# Editing a minibinder against a *Pseudomonas viridiflava* lysozyme inhibitor LprI family protein

Target: MRKGRKNTADARLNDSYKKLIARAQRQYRSDARLGDEFKAKLKESQRAWLKLRDTNCPLEAFEIEVGQAAYLTTINNCVAGMSLERAAYLDKVLPDI

Starting binder: SREELLEKLKEIMKKLSDIDEKIASGKFKPSPEDIDELLKLSSEASYLGIDVMVDDGDEEKAKEFGKKIEKLKKEVDELEEKLEEREKKKQ

A model of the two together, with the target as the first chain:
């Protein structure tokens, strides 16, 4: 993978996450309790996904010595790929009517 | 709280500054532990970003903290690139 792919994927994930929060605020604007509950579950889900990412990507780099340049490249490519997949998922949660 | 998030940001920024100084010295030979620490700092910044985007009811303050988190992530990526380039030159 090329340099900067991780940054681009991270920006796309953050954009998807912010847009989902905005969709939830709009959908639940007349029911603050339900909106707060949705956002709490979303945060918990996103934190769990991040844990998955951070334990999975070292697994993909398992056979590479940590000090080798290929180690960070492999980690960053994995992070970018997982981030794009997560962004696509978040885009489909709570779709606009 | 906002003060707790700011203090955590300052802690992460200090650790990144320490790593950057070691790399700039030209005598730094990154160990597996140094690489793991850098990756942990990246993970911590990402967790802060998740919390900031949801927990702050003030959209303007959430944007302010969010920009700081994004800058922190870019600094980590730049340090990773510096380490990667140094390891390539040793090959």
């Amino acid at each position: 993978m090329r340099k900067g792919r991780k940054n681009t994927a991270d920006a796309r994930l953050n954009d998807s996450y912010k847009k989902l929060i905005a969709r939830a605020q709009r959908q639940y604007r007349s029911d603050a309790r339900l909106g707060d509950e949705f956002k709490a579950k979303l945060k918990e889900s996103q934190r769990a996904w991040l844990k998955l990412r951070d334990t999975n990507c070292p697994l993909e780099a398992f056979e590479i010595e940590v000090g080798q340049a290929a180690y960070l490249t492999t980690i960053n490519n994995c992070v970018a790929g997982m981030s794009l997949e997560r962004a696509a998922y978040l885009d489909k949660v709570l779709p606009d009517i | 709280s906002r003060e707790e998030l700011l203090e955590k940001l300052k802690e992460i920024m200090k650790k990144l500054s320490d790593i950057d100084e070691k790399i700039a010295s030209g005598k730094f030979k990154p160990s597996p532990e140094d690489i793991d620490e850098l990756l942990k700092l990246s993970s911590e910044a990402s967790y802060l970003g998740i919390d900031v985007m949801v927990d702050d009811g003030d959209e303007e303050k959430a944007k302010e903290f969010g920009k700081k988190i994004e800058k922190l992530k870019k600094e980590v990526d730049e340090l990773e690139e510096k380490l990667e380039e140094r390891e390539k030159k040793k090959q």

All structures and binding outcomes here come from prediction, not experiment.

## I50K + E70Q + E80D

In the binder's second helix, I50 lay against target Q46, R47 and L50. In its third, E70 grazed target N14 and K18, while E80 bonded with target K6 and N76.

Predicted binding was greatly reduced, and no reliable pose emerged. Lysine may have been repelled by target R47, and the shorter aspartate may have fallen short of its partners.

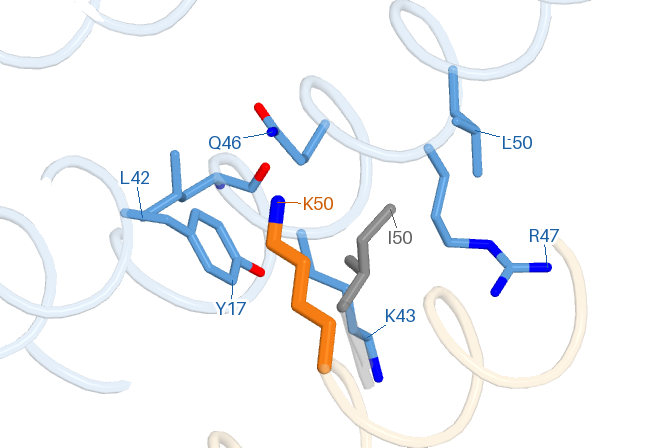
I50K overlaid on the earlier pose near target Q46, R47 and L50, with the old side chain gray, the new one orange and target residues blue. The close-ups each come from a single predicted structure, whose polar contacts are dashed; the text follows the consensus of the predictions, so the two can differ.

## L39N + Y47F + E81K

Binder L39 brushed target Y71, L72 and I75, Y47 rested on target R47 and L50, and E81 skimmed target K3.

Predicted binding was essentially unchanged, and the starting design remained the current lead. In a shifted pose, N39 met target K6, F47 reached target L13, Y17, Q46 and L50, and K81 made no lasting contact. Gains and losses perhaps cancelled.

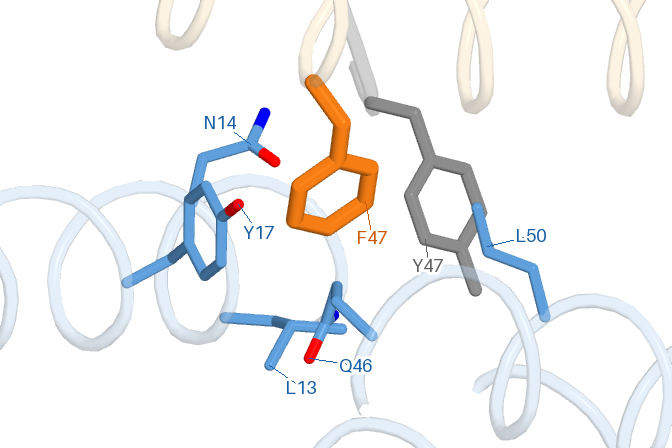
Y47F near target L13, Y17, Q46 and L50, with the old binder overlaid on the new pose.

## D51L + D55Q + E80A

Binder D51, D55 and E80 formed salt bridges with target R47, K43 and K6, respectively.

The variant had no dependable pose and sharply reduced predicted binding. Neutral side chains cannot form salt bridges, so lost charge pairing was the likely cause.

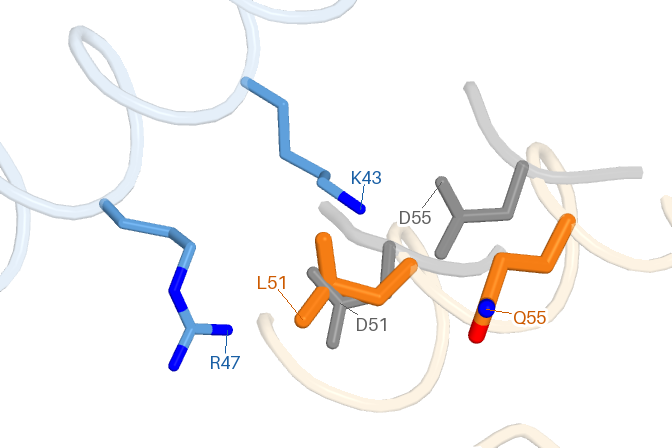
D51L + D55Q overlaid on the earlier pose beside target K43 and R47.

## I50V + M53D + D77E

Binder I50 touched target Q46, R47 and L50, and its backbone hydrogen-bonded to target Y17. Binder M53 covered target N14, Y17 and K18, while D77 paired with target K6.

Predicted binding improved, making this variant the current lead. V50 kept the backbone bond and nestled against target Y17, K43 and Q46. D53 still touched target Y17 and K18, E77 met target N7, and binder Y47 gained a hydrogen bond to the backbone of target K51. The smaller valine may have seated the helix better, though no edit was tested alone.

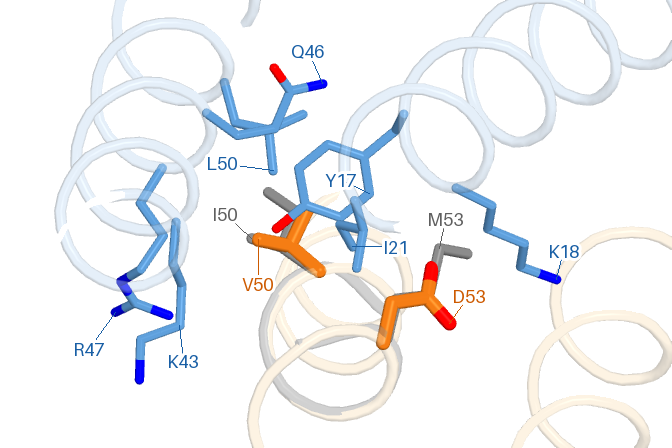
I50V + M53D among target Y17, K18, K43, Q46, R47 and L50.

## E21A + L39M + R86K

Binder L39 sat against target L72 and I75. Neither E21, in the first helix, nor R86, in the third, consistently touched the target.

A large reduction in predicted binding followed. M39 retained only target I75, and binder V50 lost its backbone bond to target Y17. Flexible methionine may have fitted the patch less well than leucine, although the other edits could have acted indirectly.

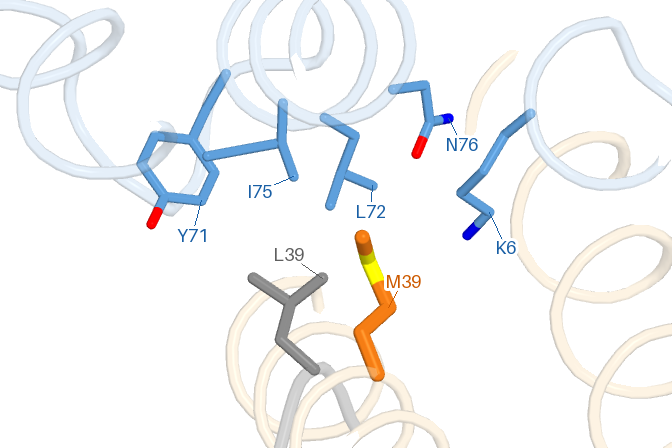
L39M beside target Y71, L72 and I75.

## S43E + V50Y + D53H

Binder S43 hydrogen-bonded to target D54, V50 fitted among target Y17, K43 and Q46, and D53 touched target Y17 and K18.

Predicted binding was much reduced, with no trustworthy pose. Glutamate probably faced repulsion from target D54, and tyrosine may have overfilled the space that held valine.

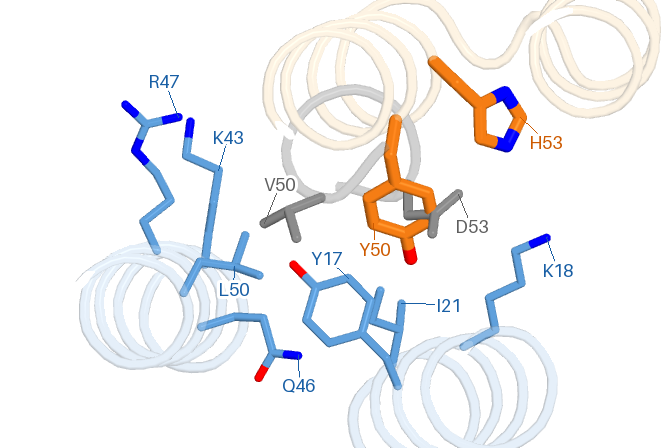
V50Y + D53H overlaid on the earlier pose near target Y17, K18, K43 and Q46.

## P32I + D53E + K88A

Binder P32 lay on the target's loop residue V66, D53 on target Y17 and K18, and K88 on target A69.

These edits strongly reduced predicted binding. I32 spread onto target G67, Q68 and L72, E53 kept the same partners, and A88 lost contact. Binder L39 also left target L72, and D55 no longer lay against target K43. The wider loop contact apparently did not offset these losses.

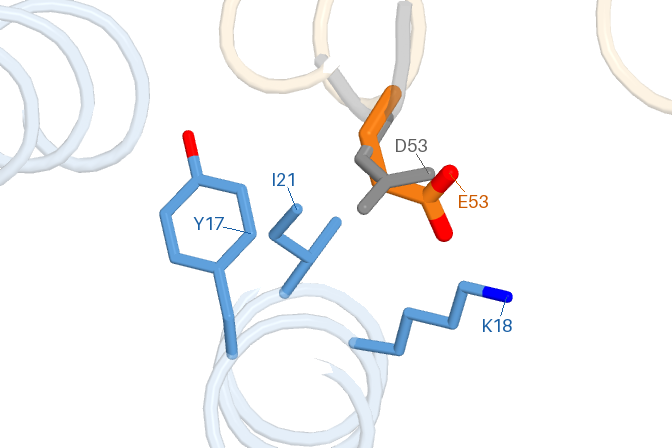
D53E beside target Y17, K18 and I21.

## L39N + D53E + E84I

Binder L39 contacted target L72 and I75, and D53 target Y17 and K18. Binder E84 touched target L72 and hydrogen-bonded to target T73.

Predicted binding was reduced, and the pose moved. N39 turned to target K6, E53 formed a salt bridge with target K18, and I84 met target A69, while binder S43 traded target D54 for R53. L39N had been tolerated earlier, so the cost may have come from its context or the other edits, such as placing isoleucine where a side chain had hydrogen-bonded.

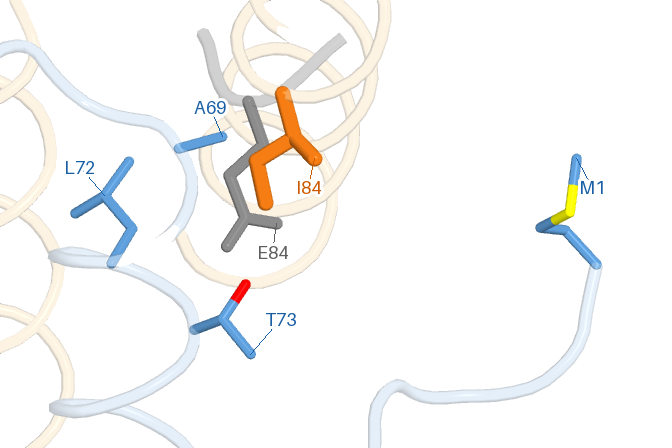
E84I near target A69, L72 and T73.

## I35V + G49M + E84K

Binder I35 leaned on target V66, Y71 and L72, and G49 had no stable partner. Binder E84 contacted target L72 and T73.

With improved predicted binding, this variant became the current lead. V35 kept isoleucine's partners, M49 reached target N14, and K84 lay along target A69 and L72 while bonding to T73. Lysine offers both a hydrocarbon stem and a polar tip, and methionine favors helices more than glycine does. Either could have helped.

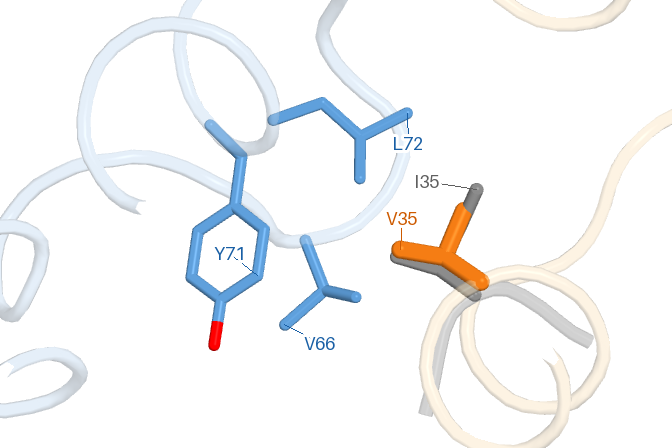
I35V against target V66, Y71 and L72.

## D36L + S42V + M49H

Binder D36 and S42 only grazed target V66 and K6, respectively, while M49 touched target N14.

The result was a steep reduction in predicted binding. L36 found target L72, but V42 and H49 had no lasting partners. As the pose shifted, binder V35 left target V66 and Y71, and L39 left target L72. The new leucine may have competed for an already occupied patch.

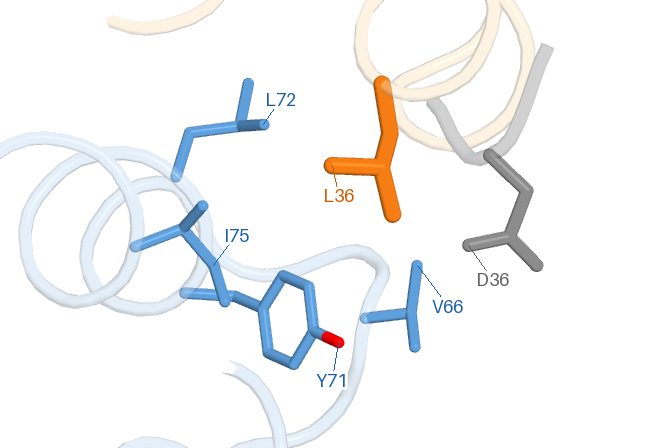
D36L near target V66, Y71, L72 and I75.

## V35I + L39Y + M49A

Binder V35 and L39 together covered target V66, Y71, L72 and I75, and M49 contacted target N14.

Predicted binding was reduced here. Y39 reached target K6 and V79 and hydrogen-bonded to target R53, I35 kept only target L72, and A49 lost contact. The bulky ring may have driven an accompanying pose change, which separated binder S43 from target D54.

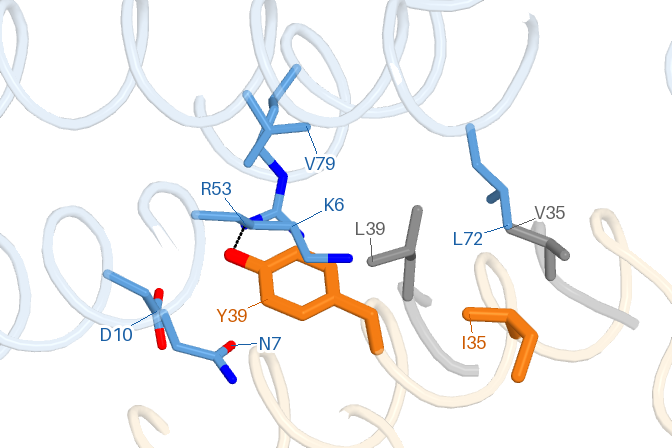
L39Y + V35I near target K6, R53, L72 and V79, with the old binder overlaid on the new pose.

## D51R + D53H + E77N

Binder D51 formed salt bridges with target K43 and R47, D53 skimmed target Y17 and I21, and E77 hydrogen-bonded to target N7.

Predicted binding was heavily reduced, and no credible pose was found. Arginine facing the target's positive side chains offered the simplest explanation.

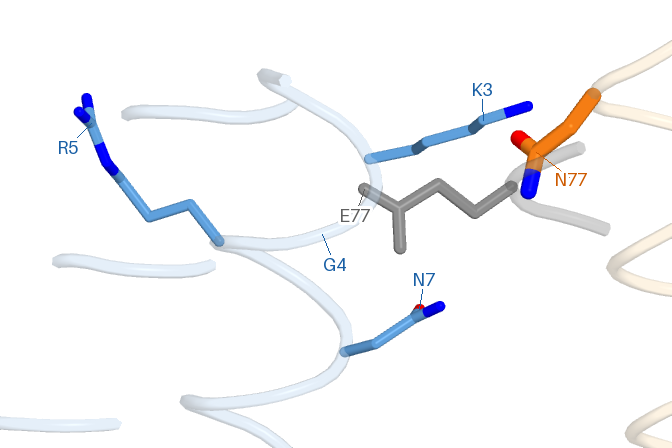
E77N near target K3, G4, R5 and N7.

## S43N + S46M + E77Q

Binder S43 and E77 hydrogen-bonded to target D54 and N7, respectively, and S46 rested on target L50.

This combination greatly reduced predicted binding. N43 touched target D54 without the hydrogen bond, M46 extended to target D10, and Q77 kept its bond to target N7. The larger side chains may have crowded the helix, and glutamine gave up a negative charge near the target's basic N-terminus.

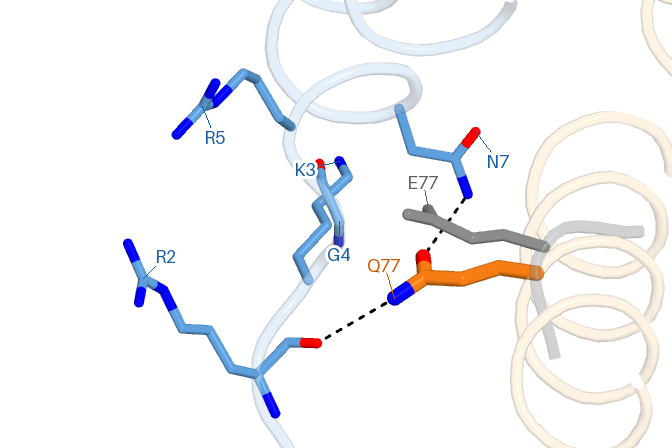
Target R2, K3, G4, R5 and N7 around E77Q.

## P32K + V50I + K73R

Binder P32 touched target V66, V50 lay against target K43 and Q46, and K73 paired with target D10.

Predicted binding was reduced by a wide margin. K32 and R73 kept their partners, I50 returned to target Q46, R47 and L50, and binder E80 left target L72. The result fitted a preference for valine at binder position 50, but these modest contact changes did not explain its size.

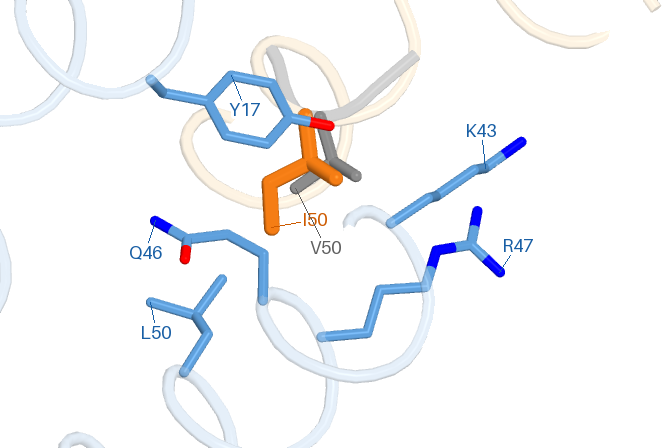
V50I among target Y17, K43, Q46, R47 and L50.

## L39I + K73I + K84M

Binder L39 contacted target L72 and I75, K73 formed a salt bridge with target D10, and K84 spanned target A69, L72 and T73.

The variant showed severely reduced predicted binding. I39 added target Y71, but I73 hardly reached target D10 and M84 kept only target L72. Binder E77 now sat near target D10, so losing the lysine probably both removed an attraction and exposed a repulsion.

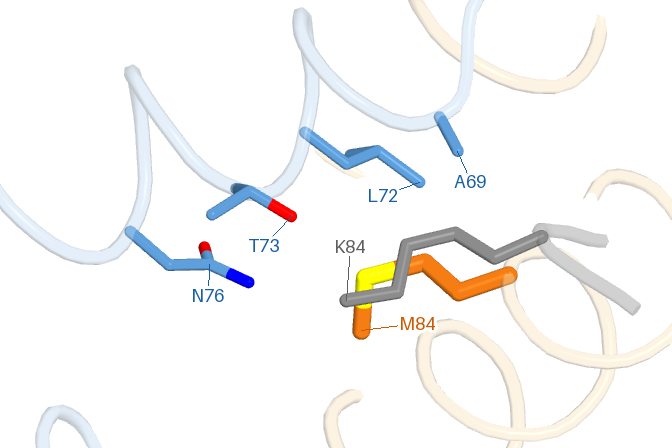
K84M near target A69, L72 and T73.

## D53M + K74E + R86K

Binder D53 made only glancing contact with target Y17 and I21, as K74 did with target N7. Binder R86 had no regular partner.

Predicted binding improved, and the variant became the current lead. M53 settled against target N14 and Y17, and binder V50 regained side-chain contact with target Y17. E74 and K86 added no contacts. Methionine plausibly suited the aromatic ring better, suggesting that M53D had earlier been carried along by its companion edits.

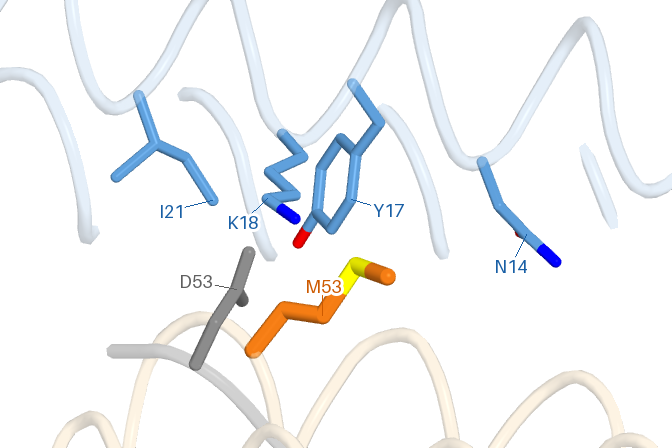
D53M beside target N14, Y17, K18 and I21.

## The resulting design

This last variant was the best overall, with a confidently modelled interface and greatly improved predicted binding over the start. It carried I35V + G49M + I50V + K74E + D77E + E84K + R86K.

Final binder: SREELLEKLKEIMKKLSDIDEKIASGKFKPSPEDVDELLKLSSEASYLMVDVMVDDGDEEKAKEFGKKIEKLKEEVEELEEKLKEKEKKKQ

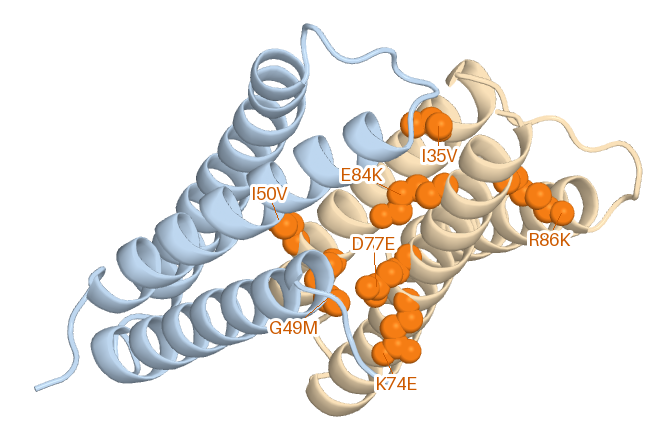
The final complex, with the target pale blue, the binder pale orange and side chains that differ from the start as orange spheres.

## What the target wants from a binder

Along the binder's second helix, the predictions favored nonpolar P32, V35 and L39 on the target's V66, Y71, L72 and I75 patch, and small serines at 43 and 46 facing target D54 and L50. They favored aromatic Y47 over target R47 and L50, compact V50 and flexible M53 against target Y17, and V54 against target I21, K39 and K43. Acidic D51 and D55 complemented target R47 and K43.

On the third helix, they favored positive K73 opposite target D10, glutamates at 77 and 80 facing target N7, K6 and N76, and the long stem of K84 over target A69 and L72.

Because edits came in groups, these preferences remain inferences. The predictions argued against removing or reversing the paired charges, enlarging binder positions 43, 46 or 50, and gaining new contacts at the expense of the established pose.